# Fitting a nanobody to the strands and acidic helix of TusB/DsrH

The surface this nanobody covers has two parts. One is a helix in which negatively charged glutamates sit beside a leucine and a glutamine. The other is a patch of strands and loops offering serines, a tyrosine and backbone groups for hydrogen bonding. Both belong to the sulfur relay protein TusB/DsrH from Spongiibacter.

Target sequence: MTLHILQTRQSLQRALPAIAAEDCLLLLADACYLALSDTLPKSHSVYALTDDAILRGITLPDTISGIDMAEFVELSGQHTHSASW

Starting nanobody: DVQLVESGGGLVHPGGSLRLSCAASGRTFRRYGMGWFRQAPGKDREFVAAINQSGDSTYYADSVQGRFTISRDNDKNSVYLQMNSLKPEDTAVYYCAALIGDVIHDEERWYHYWGRGTQVTVSS

Predicted structure:
Amino acid sequence: MTLHILQTRQSLQRALPAIAAEDCLLLLADACYLALSDTLPKSHSVYALTDDAILRGITLPDTISGIDMAEFVELSGQHTHSASW
Amino acid sequence: DVQLVESGGGLVHPGGSLRLSCAASGRTFRRYGMGWFRQAPGKDREFVAAINQSGDSTYYADSVQGRFTISRDNDKNSVYLQMNSLKPEDTAVYYCAALIGDVIHDEERWYHYWGRGTQVTVSS
């Protein structure tokens, strides 16, 4: 089970071939703009760092779970692997 | 981390009712989505019900829809499963599970923390 950390708008396209059925996505920084488009896989859990979304004026849709830094650390500990894109 | 302890299991006749409780300790309970799963002898563990952080969104397996109700009390760090109209096929060990975040999932792979389970037996 891998946590895929997306940091830019282009990160999703790079990560897509590596996303397995049980993997999760986390939106950081400019990847939070992906929340405004219909490009994220609907079959996976998607998280976003709430502070990064707020800083960019993004209201997260109900399909994306906003988390804080402590929850990010906890989530990372629950995955056997993390990959940054 | 959070520790989960189920209680309220037991033996009940068909058509009866039971209320399961799951007490959480550790990190702030209100920040977890919660679910109930069950495992009958010789079968895979299967989804029963899930509830989001606030408790205002719930989801149920087809086999329990209309008979079971999931609820939570964030002040008591607890989640509940009210089971009505119990059938012999509801016999299983029932597990409480937690996931980080405010989403609902019906597959066990998404849940990060698990209780030890409580036995429910529906028999004549």
């Amino acid at each position: 089970m891998t946590l895929h950390i997306l940091q830019t708008r282009q990160s999703l396209q790079r990560a897509l071939p590596a996303i397995a059925a049980e993997d999760c996505l986390l939106l950081l920084a400019d990847a939070c703009y992906l929340a405004l488009s219909d490009t994220l896989p609907k079959s996976h859990s998607v998280y976003a760092l709430t502070d990064d979304a707020i800083l960019r004026g993004i209201t997260l849709p109900d399909t994306i779970s906003g988390i804080d830094m402590a929850e990010f650390v906890e989530l990372s500990g629950q995955h056997t692997h993390s990959a940054s894109w | 981390d959070v520790q989960l302890v189920e209680s309220g299991g037991g033996l009940v006749h068909p058509g009866g009712s039971l209320r399961l409780s799951c007490a959480a300790s550790g990190r702030t309970f209100r920040r977890y989505g919660m679910g109930w799963f069950r495992q009958a002898p010789g079968k895979d563990r299967e989804f029963v019900a899930a509830i989001n952080q606030s408790g205002d969104s719930t989801y149920y397996a087809d086999s329990v829809q209309g008979r079971f109700t999931i609820s939570r009390d964030n002040d008591k760090n607890s989640v509940y499963l009210q089971m009505n109209s119990l059938k012999p096929e509801d016999t299983a060990v029932y597990y409480c599970a937690a996931l980080i975040g405010d989403v609902i999932h019906d597959e066990e792979r998404w849940y990060h923390y698990w209780g030890r389970g409580t036995q429910v037996t529906v028999s004549s």

Every structure and outcome here is computed, and none comes from a binding measurement. Residues are numbered sequentially along each chain, without an antibody numbering scheme.

At the start, the binder's CDR1 loop meets target E71 and E74, while its CDR3 loop spans helix and strands. Each mutant is made from, and compared with, the best design so far, called the template.

## I100→V

With I100→V in CDR3, predicted affinity is lower. The isoleucine rests against target E71, E74 and L75, and its backbone hydrogen-bonds to target Y47. Valine is only one carbon smaller, yet the mutant has no reliable placement, suggesting that the extra reach helps seat the loop. I100 stays.

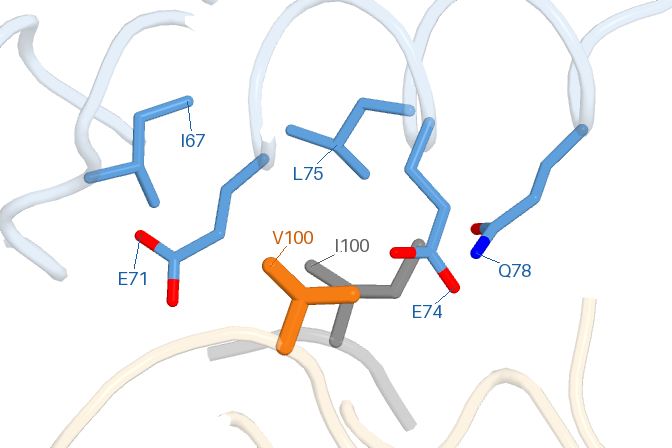
I100→V beside target E71, E74 and L75, with the old side chain gray, the new one orange and target residues blue. Here and below, any dashes link polar atoms that lie close in one sampled model; the text goes by what most predictions agree on, which may be fewer bonds.

## V103→T

The CDR3 edit V103→T improves the modelled interface. Threonine keeps valine's branched shape and its packing against target S65, while adding a hydroxyl that may suit this polar spot. Elsewhere, binder D1 gains a hydrogen bond to target Q78, and binder R109 engages target S43 and the K42 backbone. This mutant becomes the template.

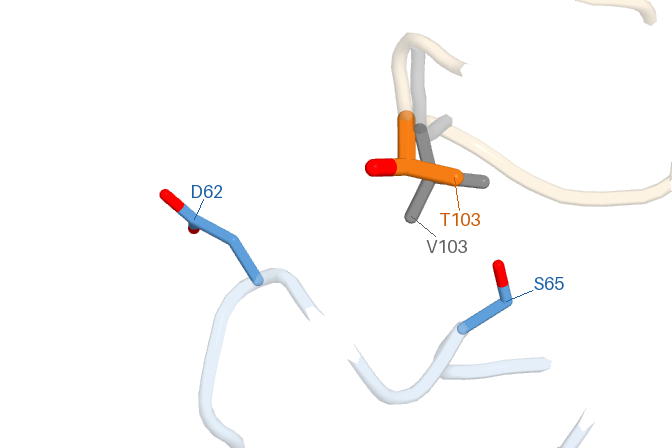
V103→T near target D62 and S65, with the old binder laid onto the new pose.

## R31→Y

R31→Y, in CDR1, gives much lower predicted affinity. Arginine forms salt bridges with target D68 and E71, which neutral tyrosine cannot reproduce. That loss plausibly explains why the mutant finds no dependable pose, and the template keeps R31.

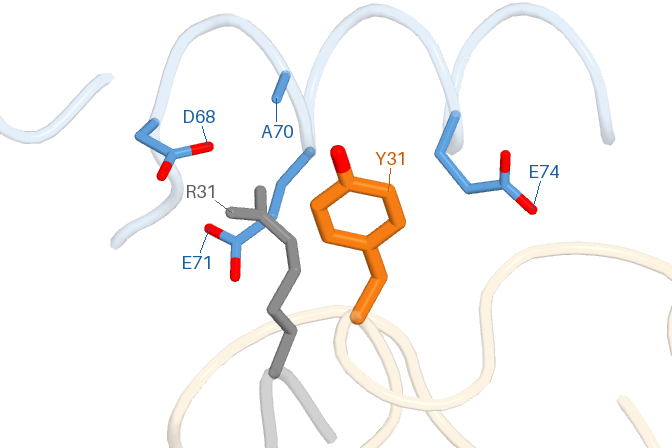
R31→Y with target D68, E71 and E74.

## H112→L

The CDR3 mutant H112→L has a modelled interface that deteriorates sharply. Histidine hydrogen-bonds to target Y47 and lies against L75 and Q78. Leucine offers neither a flat ring nor polar atoms, but its pose is too uncertain to show which loss matters. The edit is dropped.

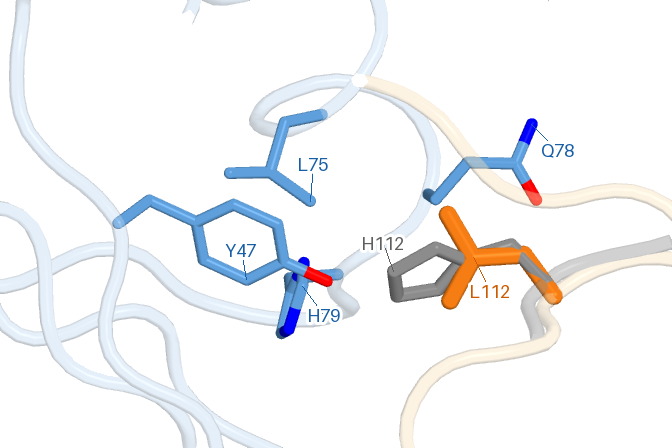
H112→L among target Y47, L75, Q78 and H79.

## G101→Y

After G101→Y in CDR3, predicted affinity is far lower. Glycine only grazes target G66, I67 and E71, and with tyrosine the binder cannot be placed reliably. There may be no room for a ring, or the loop may need glycine's backbone freedom. G101 remains.

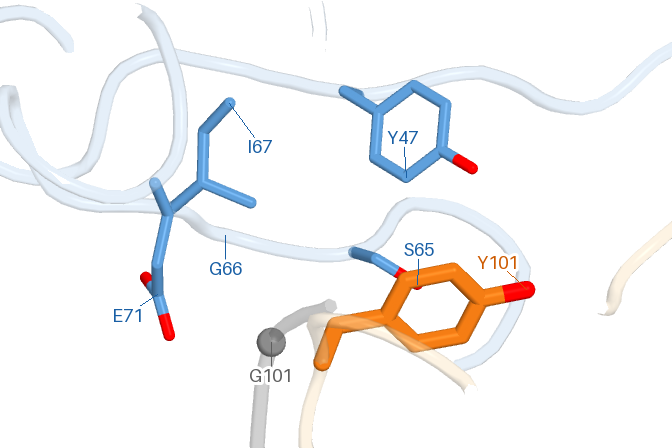
G101→Y next to target G66, I67 and E71.

## Y32→G

Y32→G leaves predicted affinity about the same. This CDR1 tyrosine hydrogen-bonds to and leans on target E74, whereas glycine makes no lasting contact. Binder D1 and T103 also lose contacts with target Q78 and S65, respectively. The contacts do not explain why this costs so little. With nothing gained, the template is unchanged.

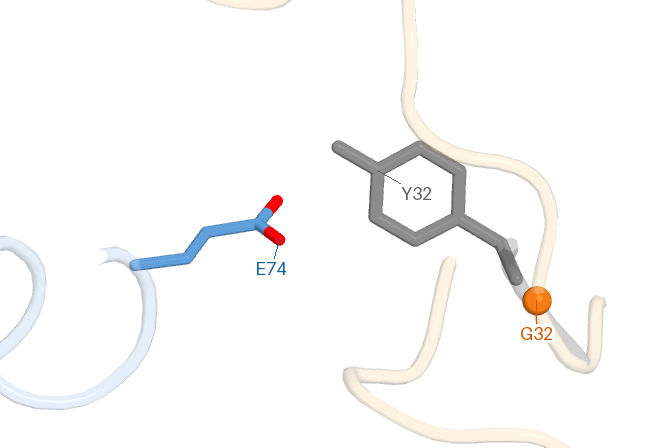
Y32→G opposite target E74.

## Q53→R

With Q53→R in CDR2, the modelled interface improves greatly. Glutamine only brushes target E71, but the longer, positive arginine forms a salt bridge with it. Binder R31 stops packing against that glutamate, while binder D102 gains packing and hydrogen bonds at the target's G66 backbone. The new charge pair may help settle CDR3 along the strand. R53 joins T103 in the template.

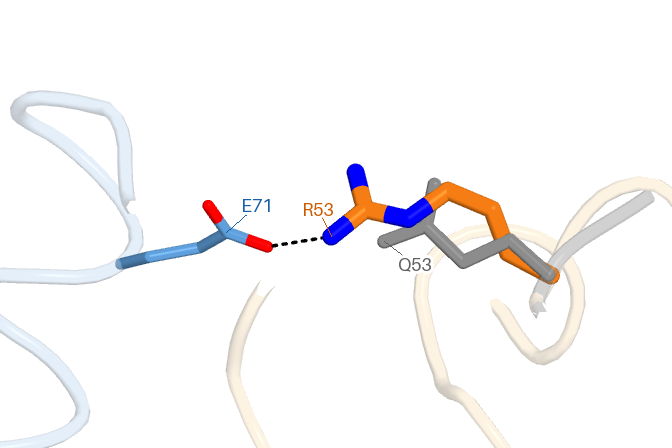
Q53→R and target E71.

## G101→L

Predicted affinity is much lower for G101→L. Glycine's light contacts with target S65, G66, I67 and E71 give way to an uncertain pose. Leucine is smaller than tyrosine and has no ring, so the difficulty seems to extend beyond aromatics. The template retains glycine.

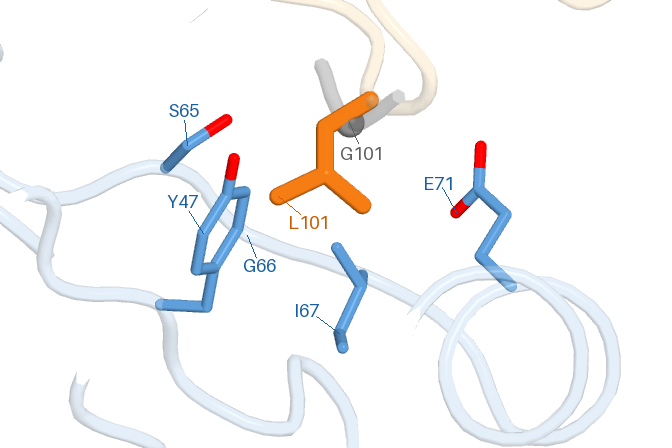
G101→L near target S65, G66, I67 and E71, with the mutant laid onto the template's pose.

## G101→F

G101→F makes the modelled interface deteriorate severely and is discarded. Where glycine sits lightly between the target's strand and E71, phenylalanine yields no trustworthy arrangement. Tyrosine's hydroxyl was therefore probably not the problem, since crowding or lost flexibility would account for all three replacements.

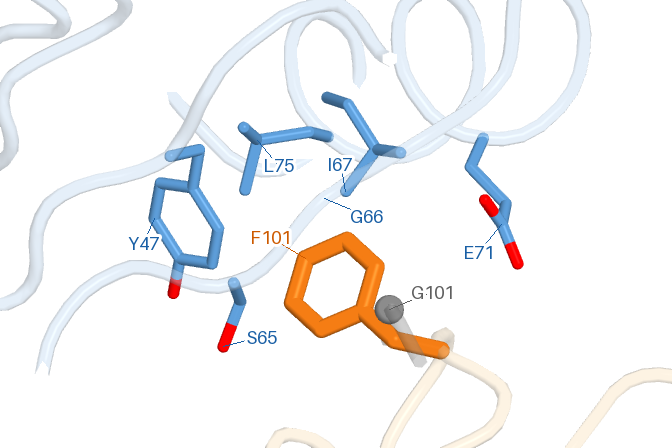
G101→F with target Y47, G66, I67, E71 and L75.

## H112→N

The H112→N mutant has lower predicted affinity. Asparagine still rests on target Q78 but loses histidine's packing against L75 and its hydrogen bond to Y47. Polarity alone appears insufficient to replace a ring that spans these target residues, and the edit is not kept.

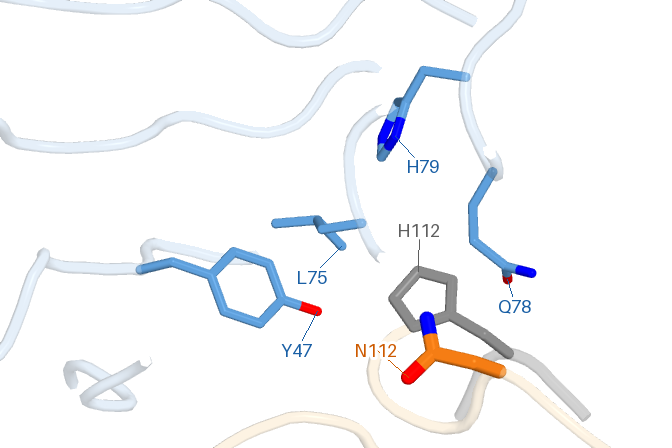
H112→N beside target Y47, L75 and Q78.

## W110→Y

For W110→Y in CDR3, predicted affinity is far lower. Tryptophan spreads across target S45, V46, Y47 and S65, while tyrosine covers only S45. Binder H105 gains a hydrogen bond to target S65, but the backbone of binder T103 loses its own. These strands seem to need the broader double ring, so W110 stays.

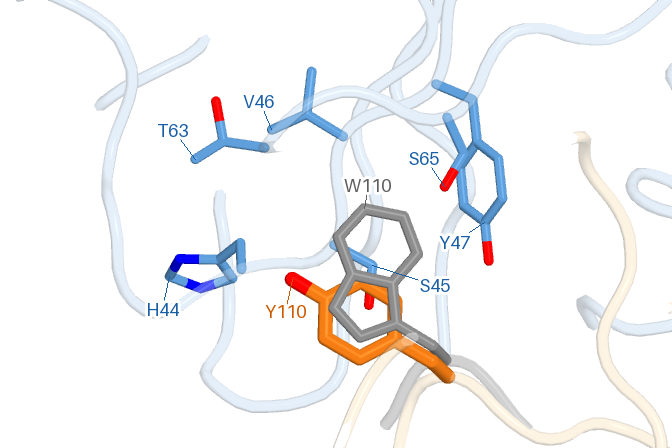
W110→Y at target S45, V46, Y47 and S65.

## H112→Y

H112→Y brings higher predicted affinity. Tyrosine gives up the hydrogen bond to target Y47, keeps the packing against L75 and Q78, and extends it to H79. Together with the leucine and asparagine results, this suggests that a flat aromatic face matters more here than that bond. Y112 is carried forward.

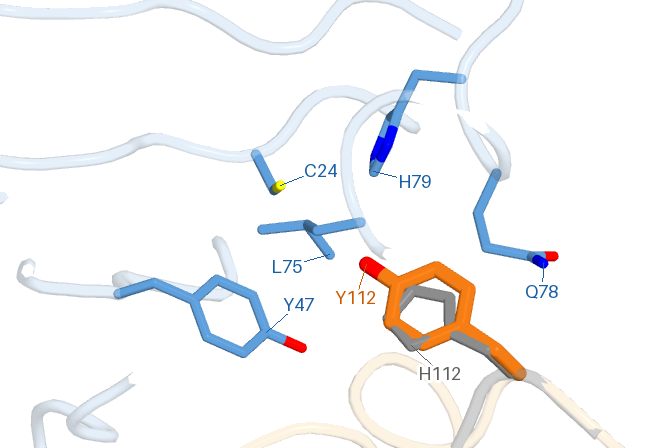
H112→Y among target Y47, L75, Q78 and H79.

## H105→L

Under H105→L in CDR3, the modelled interface deteriorates badly. Histidine only skims target D62 and S65, and leucine skims D62, so the cost is probably indirect. Binder D102 loses hydrogen bonds and packing along target S65 and G66. New bonds from binder R31 to target E71 and from binder I100 to target S65 apparently cannot compensate. H105 is retained.

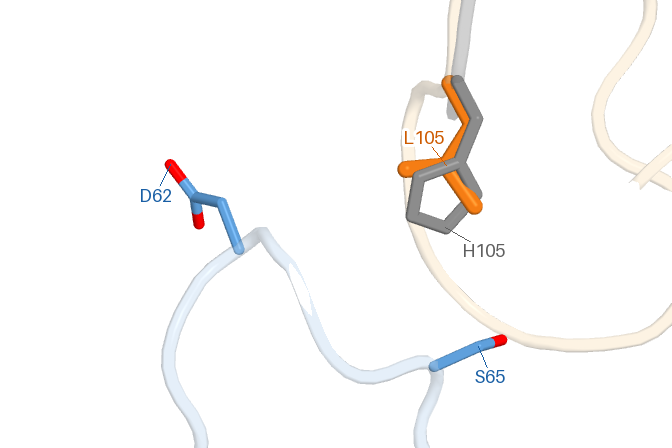
H105→L near target D62 and S65.

## R109→F

The CDR3 edit R109→F results in much lower predicted affinity. Arginine lies against target H44 and hydrogen-bonds to S45 and the K42 backbone. Phenylalanine's side chain cannot donate such bonds and makes only a glancing contact elsewhere, at target Q78. Binder R27 also loses its packing on target E74. R109, a likely polar anchor, stays.

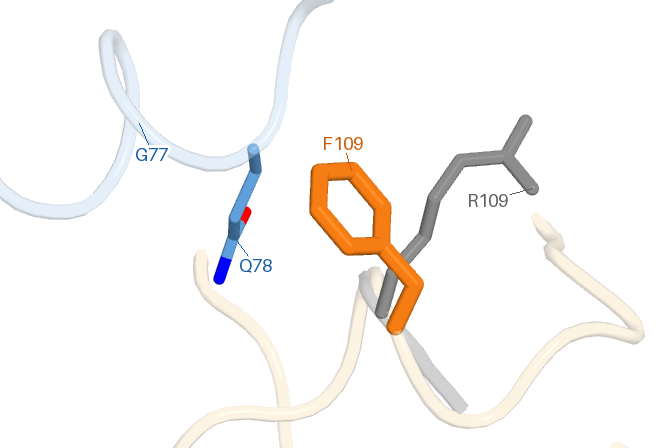
R109→F with target G77 and Q78, the old binder laid onto the new pose.

## R53→L

With R53→L, predicted affinity is far lower. The salt bridge to target E71 disappears, and leucine finds no stable partner. Although binder Y112 gains a hydrogen bond to target Y47, binder D102 loses its bonds to target S65 and G66. This supports the idea that R53 helps hold CDR3 in place, and the template keeps it.

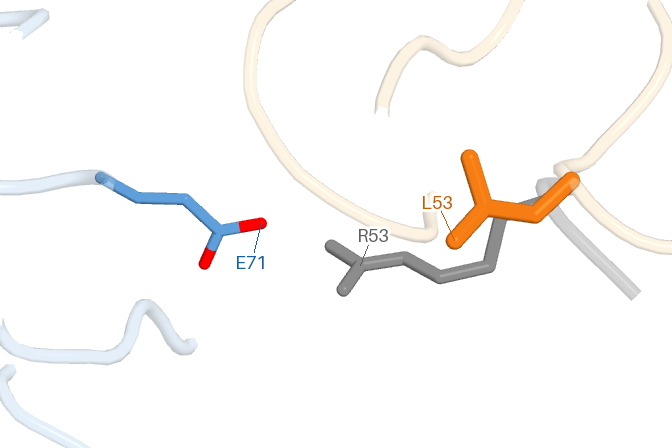
R53→L opposite target E71.

## Y113→L

Y113→L, in CDR3, causes the modelled interface to deteriorate greatly. Tyrosine hydrogen-bonds to target E74 and Q78 and rests against the latter, which leucine hardly reaches. Binder Y112 gains a bond to target Y47, but binder R27 loses packing on target E74, and binder D102 and T103 lose backbone bonds to target S65. Y113 seems to steady a wide area and is kept.

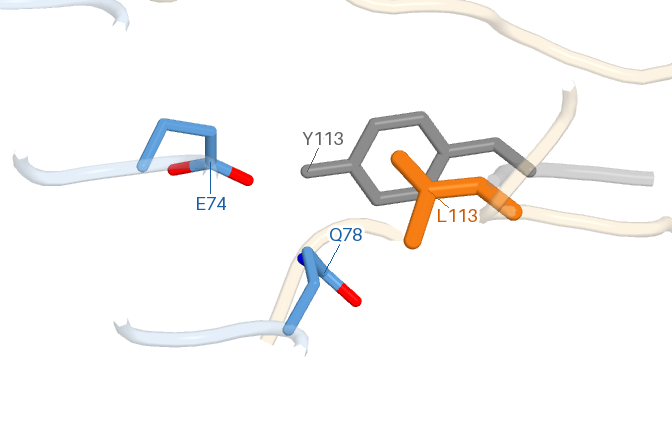
Y113→L beside target E74 and Q78.

## T103→I

Predicted affinity is lower with T103→I. Isoleucine preserves the packing against target D62 and S65, but the backbone hydrogen bond to S65 is gone. Since threonine also outperforms valine, this site probably prefers a small polar side chain to a hydrophobic one. T103 remains.

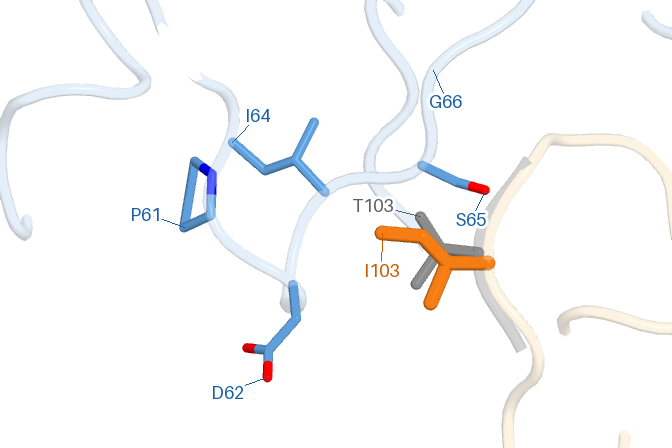
T103→I alongside target D62, I64 and S65.

## R31→L

The R31→L mutant shows much lower predicted affinity and is set aside. A salt bridge with target D68 is exchanged for a faint touch on E71. Binder G101 gains a backbone hydrogen bond to target E71, while binder R27 loses packing on target E74. As with tyrosine, the missing positive charge is the likely cause.

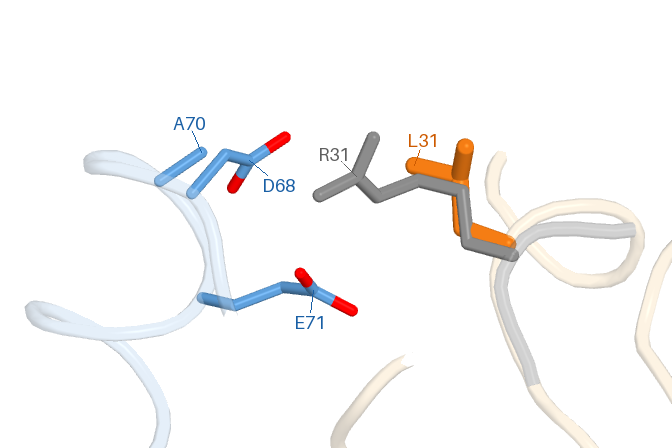
R31→L with target D68, A70 and E71.

## I100→D

I100→D makes the modelled interface deteriorate sharply. Isoleucine's packing against target E71, E74 and L75 is replaced by an unreliable pose. Aspartate removes hydrophobic surface and brings a negative charge toward the glutamates, which probably repel it. The template keeps I100.

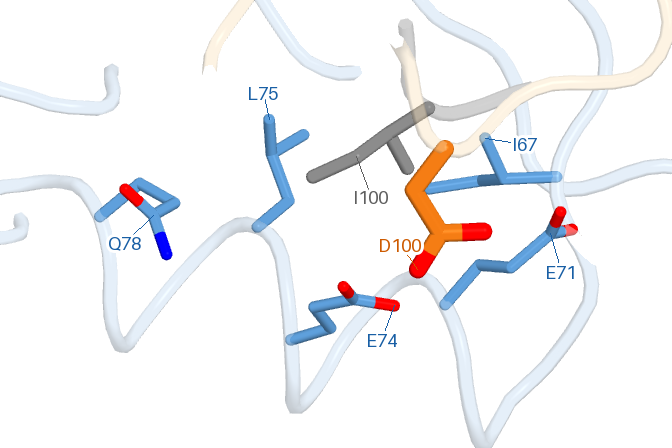
I100→D near target E71, E74 and L75, with the mutant laid onto the template's pose.

## The resulting design: Q53→R/V103→T/H112→Y

The best design carries Q53→R/V103→T/H112→Y. Its predicted affinity is much higher than that of the starting nanobody, and its interface is modelled with confidence.

Final sequence: DVQLVESGGGLVHPGGSLRLSCAASGRTFRRYGMGWFRQAPGKDREFVAAINRSGDSTYYADSVQGRFTISRDNDKNSVYLQMNSLKPEDTAVYYCAALIGDTIHDEERWYYYWGRGTQVTVSS

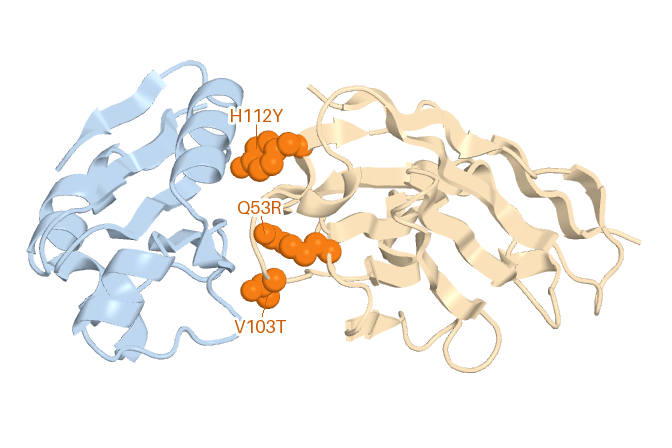
The whole complex, with the target pale blue, the binder pale orange and the side chains of Q53→R/V103→T/H112→Y as orange spheres.

## What this target wants from a binder

Around the acidic helix, the predictions favor positive charge: binder R31 pairs with target D68, R53 with target E71, and R27 with target E74. They also favor hydrophobic isoleucine at binder position 100, an aromatic ring at 112 against target L75, Q78 and H79, and a hydrogen-bonding tyrosine at 113. Binder Y32 appears dispensable despite its contacts.

Along the strands and loops, they favor a broad tryptophan at binder position 110, a hydrogen-donating arginine at 109 and a small polar threonine at 103, with binder D102 bonded to target S65 and G66.

The predictions argue against replacing the arginines at 31, 53 or 109 with hydrophobic or aromatic residues, shrinking the rings at 110, 112 or 113, and putting a shorter or acidic side chain at 100. Light contact is also no guarantee that a position is free to change: bulky residues at binder position 101 and leucine at 105 are all strongly disfavored.